Mutations in an antibody against a Nif11 domain-containing protein

The target is a Nif11 domain-containing protein from Acaryochloris.

Target sequence: MSSSSLLLSRKDALHILSEERGRSPAHPLDPSLISKWCADLGFASGLQEFDEAQMAQLRAMNQHYFQGGSRIELLEKMRNPKWYQSPN

Starting antibody Fv, with each chain numbered sequentially: VH: EVQLVESGGGLVQPGGSLRLSCAASGFIFRLADMSWVRQAPGKGPEWVANINFFGGKTHYVDSVKGRFTISRDNAKNSLYLQMNSLRAEDTAVYYCARDIGFFPAFYYWGQGTLVTVSS VL: DIQMTQSPSSLSASVGDRVTVTCRASEFIDKNLNWYQQKPGKAPKVLIYAANKLRSGVPSRFSGSGSGTDFTLTISSLQPEDFATYYCQQDYNNKLTFGQGTKLEIK

All structures and effects on binding described here come from computation, not experiment.

The first trial combines heavy-chain p.Phe54Leu + light-chain p.Lys53Tyr. Phe54 lies against target Leu6, Leu7, Leu8, Asp51, Glu52 and Met55, while Lys53 meets target Gln67. The variant is expected to be a much weaker binder, and the starting design remains the parent. No reliable complex emerges. Leucine may cover the largely hydrophobic patch less well than a ring does, although either mutation could be responsible.

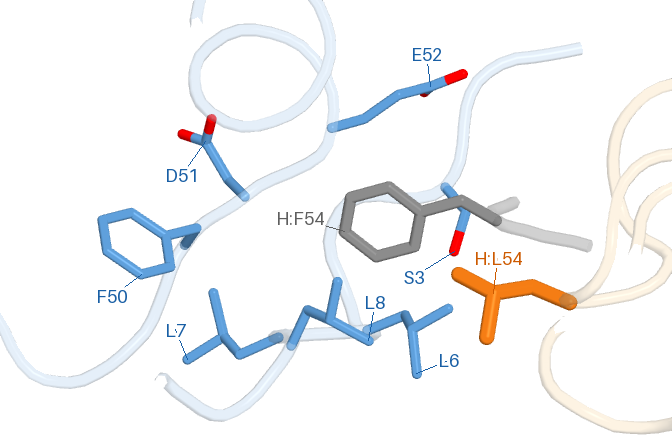
Heavy-chain p.Phe54Leu overlaid on the parent's pose near target Leu6, Leu8 and Glu52, with the old side chain gray, the new one orange and target residues blue. Dashes in these pictures mark polar contacts in a single prediction; the text goes by what most predictions agree on, which may be fewer bonds.

Heavy-chain p.Lys57Leu replaces a lysine that forms a salt bridge with target Glu52. This is predicted to diminish binding sharply and is dropped. The antibody cannot be placed with confidence, perhaps because a hydrophobic side chain is a poor substitute for a charged one at this polar site.

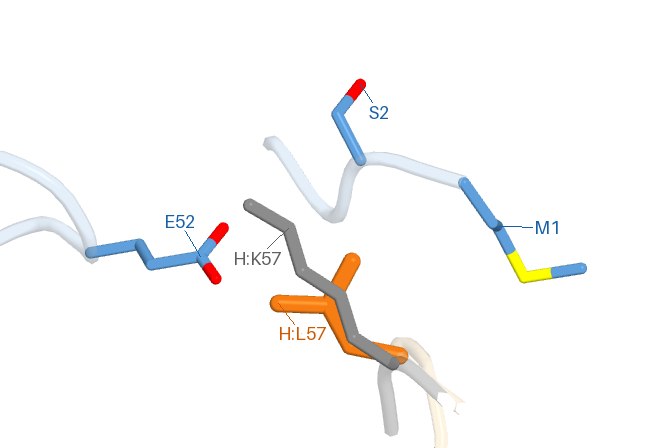
Heavy-chain p.Lys57Leu overlaid on the parent's pose near target Met1, Ser2 and Glu52.

Next comes heavy-chain p.Phe102Tyr + p.Phe103Tyr + light-chain p.Lys31Tyr. Phe102 touches target Glu20, Asn62, Gln63 and Phe66, Phe103 touches Gln63, and Lys31 has no consistent partner. The combination is predicted to boost binding and becomes the parent. Tyr102 now rests against target Ala60 and Gln63, Tyr103 keeps Gln63, and light-chain Tyr31 takes over Gln67 from light-chain Lys53. Hydroxyl-bearing rings plausibly suit this glutamine-bearing helix, but their individual contributions are unresolved.

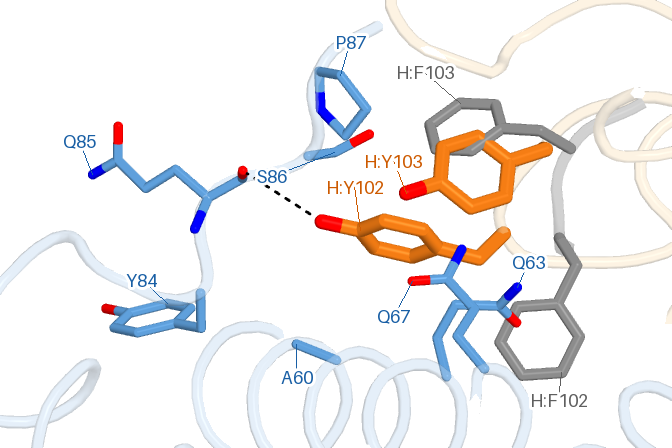
Heavy-chain p.Phe102Tyr + p.Phe103Tyr near target Ala60, Gln63, Gln67 and Gln85.

In heavy-chain p.Phe53His + p.Arg98Lys, the original phenylalanine contacts target Leu8 and Ile16, and the arginine pairs with target Glu19. The variant is predicted to bind worse, so the parent stands. Lys98 preserves the salt bridge and heavy-chain Asp33 gains one with target Arg59, but His53 reaches only Ile16. A smaller, more polar ring probably fits the aliphatic surface less well, though the lysine may also carry a cost.

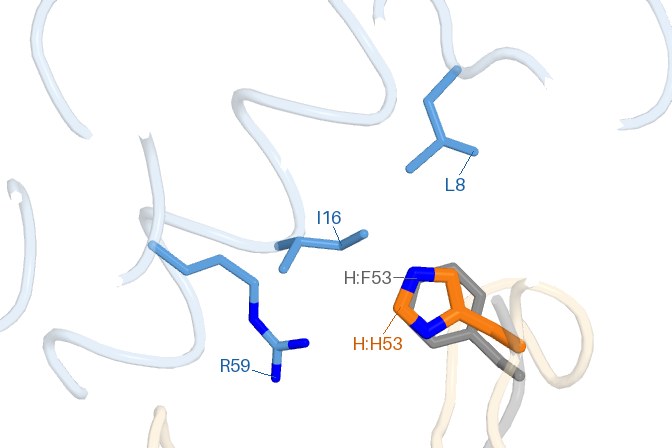
Heavy-chain p.Phe53His near target Leu8, Ile16 and Arg59.

Heavy-chain p.Phe54Val + p.Gly55Ile + p.Tyr102Lys alters the ring beside target Leu6, Leu8 and Met55, a glycine that grazes Leu6, and the tyrosine on Ala60 and Gln63. The set is predicted to be strongly deleterious and is discarded. Its binding geometry is uncertain, and removing aromatic rings from separate loops at once is a plausible cause.

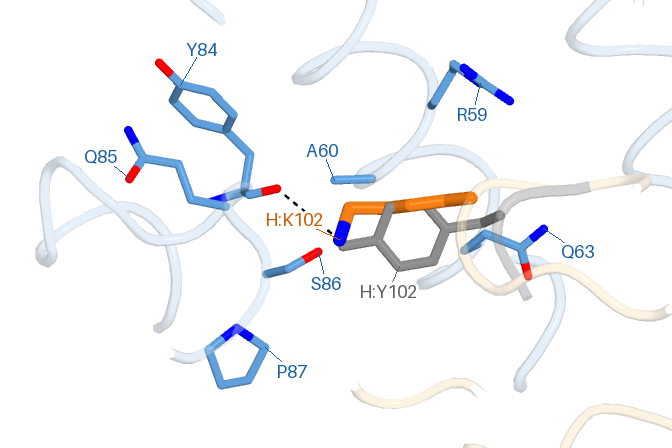
Heavy-chain p.Tyr102Lys near target Arg59, Ala60 and Gln63.

Heavy-chain p.Gly55Ser + light-chain p.Tyr92Arg concerns the edge of the interface, where Gly55 brushes target Leu6 and Tyr92 brushes target Pro87 and Asn88. This variant is expected to be a stronger binder and is carried forward. Ser55 lightly contacts target Ser3 and Glu52, Arg92 just reaches Gln85, and heavy-chain Lys57 loses its salt bridge to Glu52. These contacts do not explain the gain, but they suggest that the bridge is dispensable.

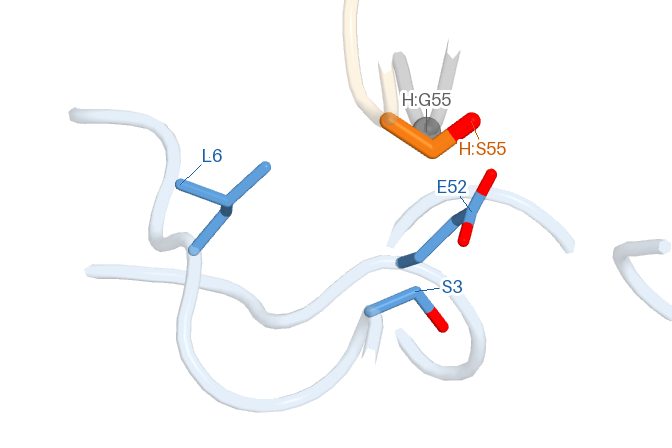
Heavy-chain p.Gly55Ser near target Ser3, Leu6 and Glu52.

Heavy-chain p.Phe54Lys changes only the ring lying among target Leu6, Leu8, Asp51 and Glu52. It is predicted to weaken binding greatly and is not kept. No dependable pose is found. Although the acidic neighbors might seem to invite a lysine, the site apparently needs broad nonpolar coverage more than a complementary charge.

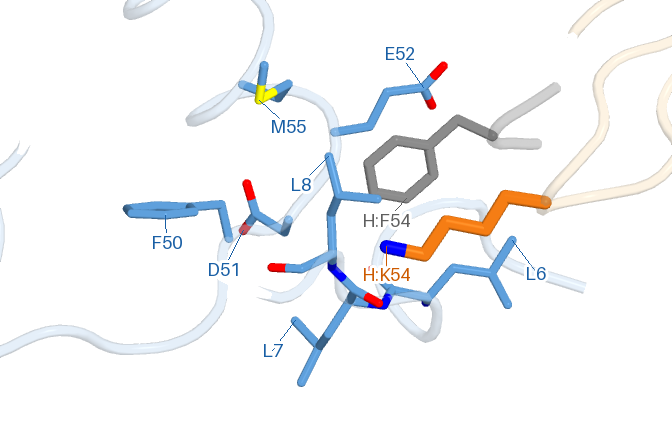
Heavy-chain p.Phe54Lys overlaid on the parent's pose near target Leu6, Leu8, Asp51 and Glu52.

The next trial is heavy-chain p.Phe53Val + p.Ser55Tyr + p.Gly101Pro. Phe53 spans target Leu8 and Ile16, Ser55 skims Ser3 and Glu52, and Gly101 skims Glu20 and Arg59. The variant is predicted to bind far worse and is set aside. Val53 retains only Leu8, Tyr55 grazes target Ser4 and Leu6, and Pro101 keeps the glycine's faint contacts. Heavy-chain Asp33 gains a salt bridge to target Arg59, and heavy-chain Asn52 and Lys57 engage target Glu52. These additions seem unable to offset reduced hydrophobic coverage or a loop constrained by proline.

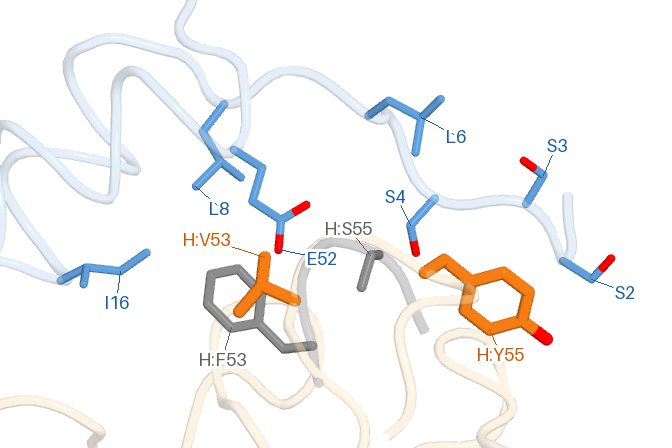
Heavy-chain p.Phe53Val + p.Ser55Tyr near target Ser4, Leu6, Leu8 and Ile16.

Heavy-chain p.Ile28Ser + light-chain p.Tyr49Asn + p.Arg92Ser replaces residues that respectively lie against target His15, lie against Phe66 and brush Gln85. Binding is predicted to diminish greatly, leaving the parent unchanged. The model settles on no clear arrangement. Each replacement is small and polar, so lost contact surface is a likely explanation.

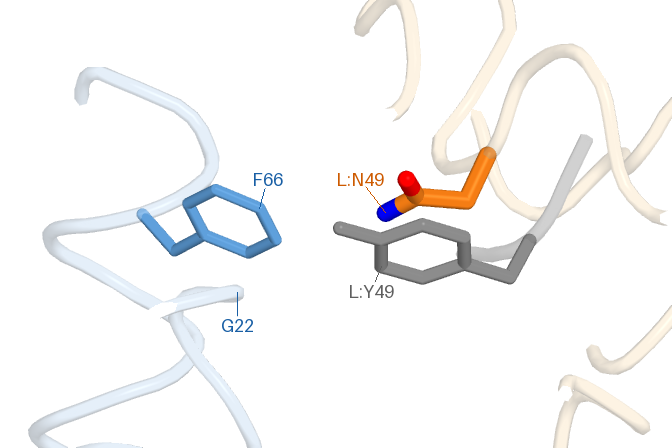
Light-chain p.Tyr49Asn near target Gly22 and Phe66.

Heavy-chain p.Asn52Thr + p.Tyr102Glu + light-chain p.Arg92Asn follows. Asn52 and Arg92 make glancing contacts with target Glu52 and Gln85, respectively. Tyr102 now lies along target Arg59, Ala60 and Gln63, hydrogen-bonds to the Gln85 backbone, and bonds through its own backbone to Glu20. The variant is expected to be a weaker binder and is not adopted. Glu102 keeps only Arg59, while Thr52 and Asn92 have no lasting partners. A new hydrogen bond from heavy-chain Ser55 to target Glu52 apparently cannot compensate.

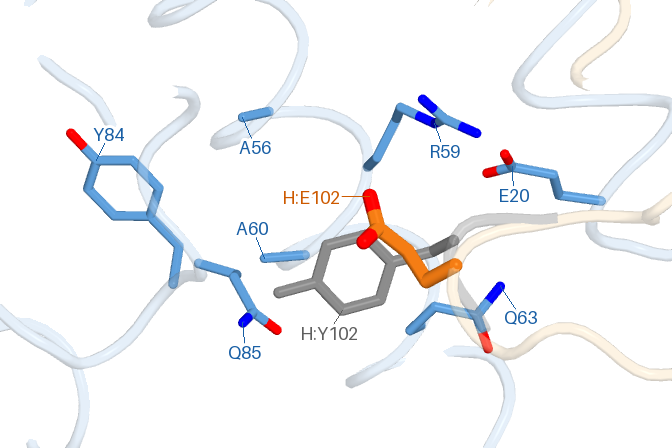
Heavy-chain p.Tyr102Glu near target Glu20, Arg59, Gln63 and Gln85.

In heavy-chain p.Leu31Tyr + p.Tyr102Asp + light-chain p.Lys53Ser, Leu31 starts against target Asp12, His15 and Ile16, Tyr102 has the contacts just described, and Lys53 touches target Phe66 and hydrogen-bonds to its backbone. The combination is predicted to be highly deleterious and is rejected. With no trustworthy complex, the cause is uncertain: Tyr31 may crowd the helix, while aspartate and serine may be too short to maintain the old contacts.

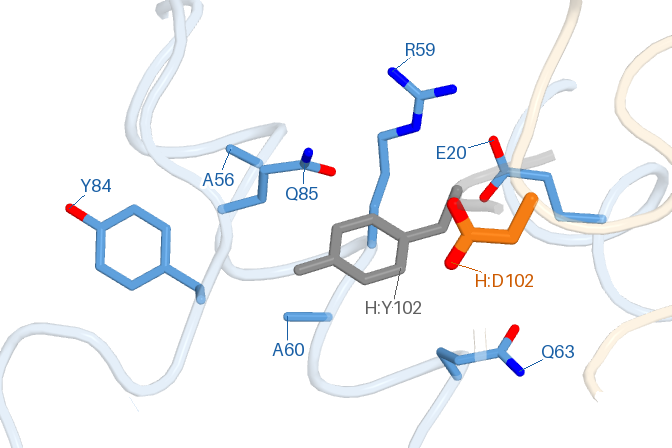
Heavy-chain p.Tyr102Asp overlaid on the parent's pose near target Glu20, Arg59 and Gln63.

Heavy-chain p.Ser55Asp + p.Ile100Leu + light-chain p.Arg92Leu changes the serine near target Ser3 and Glu52, an isoleucine against Glu19, and the arginine near Gln85. A large weakening of binding is predicted, and the parent is retained. Leu100 still meets Glu19, Leu92 loses touch with the target, and Asp55 sits close to Glu52. Repulsion between these carboxylates is a likely contributor.

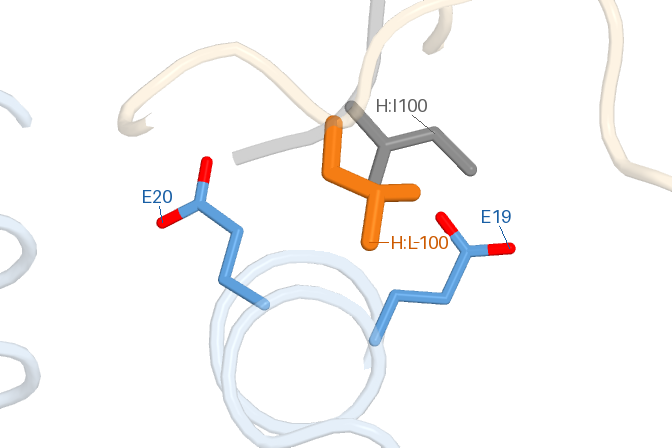
Heavy-chain p.Ile100Leu near target Glu19 and Glu20.

Heavy-chain p.Asn52Ala + p.Tyr102Phe + light-chain p.Asn94Asp removes the hydroxyl from the tyrosine bonded to target Gln85 and replaces asparagines that graze target Glu52 and Asn88, respectively. The variant is predicted to bind worse and goes no further. The pose shifts, Ala52 and Asp94 lack stable contacts, and heavy-chain Tyr103 gains a hydrogen bond to target Gln67. Phe102 returns to target Glu20, Gln63 and Phe66, much as in the starting design. The hydroxyl may therefore help position the ring, although it is not tested alone.

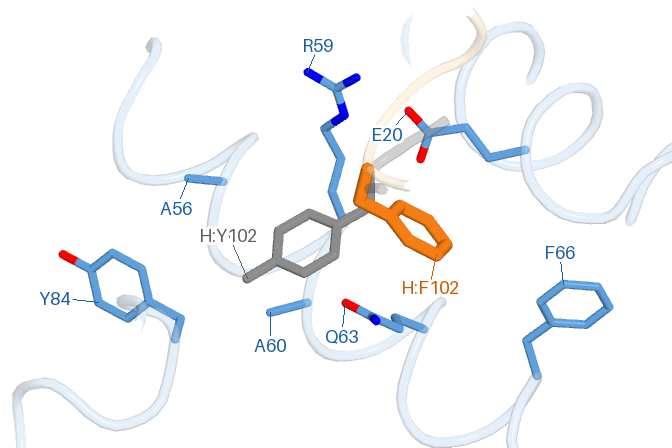
Heavy-chain p.Tyr102Phe near target Glu20, Gln63 and Phe66.

Heavy-chain p.Phe53Asp + p.Lys57Thr replaces the ring on target Leu8 and Ile16 and a lysine that now touches target Asn88 and hydrogen-bonds to its backbone. The pair is expected to make a far weaker binder and is abandoned. No convincing complex forms in the model. A carboxylate is probably costly beside aliphatic side chains, and threonine lacks lysine's reach.

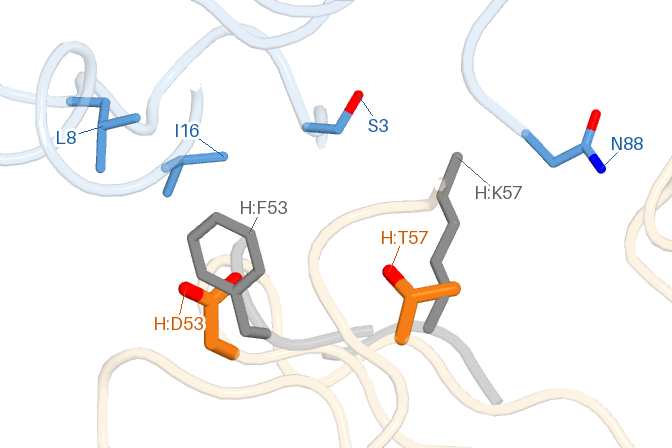
Heavy-chain p.Phe53Asp + p.Lys57Thr overlaid on the parent's pose near target Leu8, Ile16 and Asn88.

Heavy-chain p.Pro104Arg changes a CDR-H3 residue with no persistent target contact. The mutation is predicted to be beneficial and is kept. Arg104 also makes no lasting contact, while light-chain Asn94 settles against target Asn88 and light-chain Tyr49 leaves target Phe66. The effect is presumably indirect, perhaps through loop shape or overall charge.

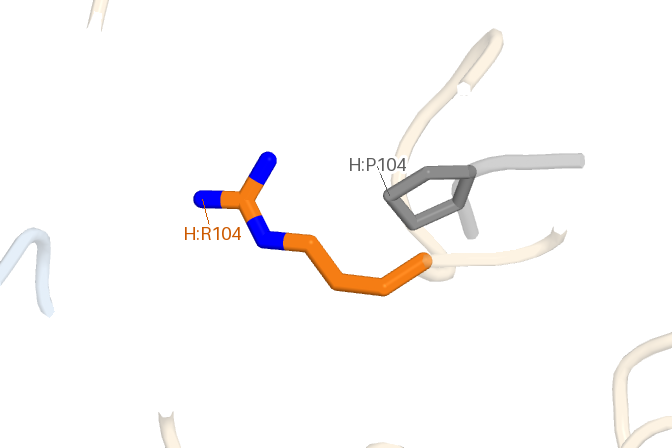
Heavy-chain p.Pro104Arg, with no target residue close enough to be drawn.

This variant is the best overall, combining heavy-chain p.Gly55Ser + p.Phe102Tyr + p.Phe103Tyr + p.Pro104Arg + light-chain p.Lys31Tyr + p.Tyr92Arg. It is predicted to bind far better than the starting design, with moderate confidence in the modelled interface.

Final sequence: VH: EVQLVESGGGLVQPGGSLRLSCAASGFIFRLADMSWVRQAPGKGPEWVANINFFSGKTHYVDSVKGRFTISRDNAKNSLYLQMNSLRAEDTAVYYCARDIGYYRAFYYWGQGTLVTVSS VL: DIQMTQSPSSLSASVGDRVTVTCRASEFIDYNLNWYQQKPGKAPKVLIYAANKLRSGVPSRFSGSGSGTDFTLTISSLQPEDFATYYCQQDRNNKLTFGQGTKLEIK

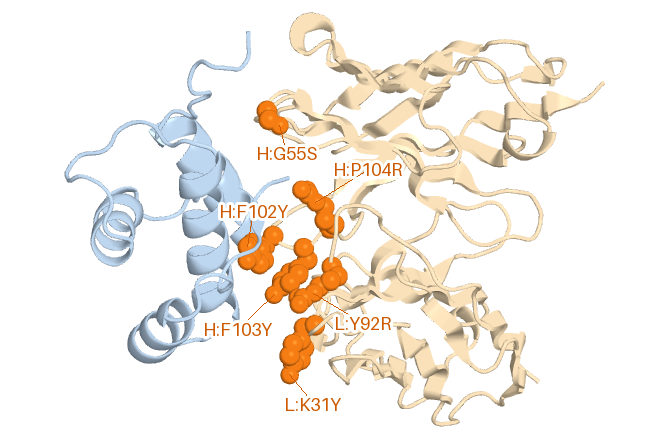
The final complex, with the target pale blue, the antibody pale orange and side chains that differ from the start as orange spheres.

For this target, the predictions favor hydrophobic coverage bordered by polar contacts. Heavy-chain Phe54 covers target Leu6, Leu7, Leu8 and Met55, and heavy-chain Phe53, Leu31 and Ile28 cover the helix around target His15 and Ile16. Heavy-chain Arg30 and Arg98 supply positive charges for target Asp12 and Glu19. Tyrosines are favored at heavy-chain 102 and 103 beside target Gln63, with Tyr102 also lying along Arg59 and Ala60 and bonding to the Gln85 backbone. At the edges, light-chain Lys53 meets target Gln67 and light-chain Asn94 hydrogen-bonds to Asn88. Small, neutral serine suits heavy-chain 55, and arginine is favored over proline at heavy-chain 104.

The predictions argue against lysine at heavy-chain 54 and leucine at heavy-chain 57, each tested alone. Combined mutations further discourage smaller or charged replacements for the rings at heavy-chain 53, 54 and 102, and an acid at heavy-chain 55 beside target Glu52.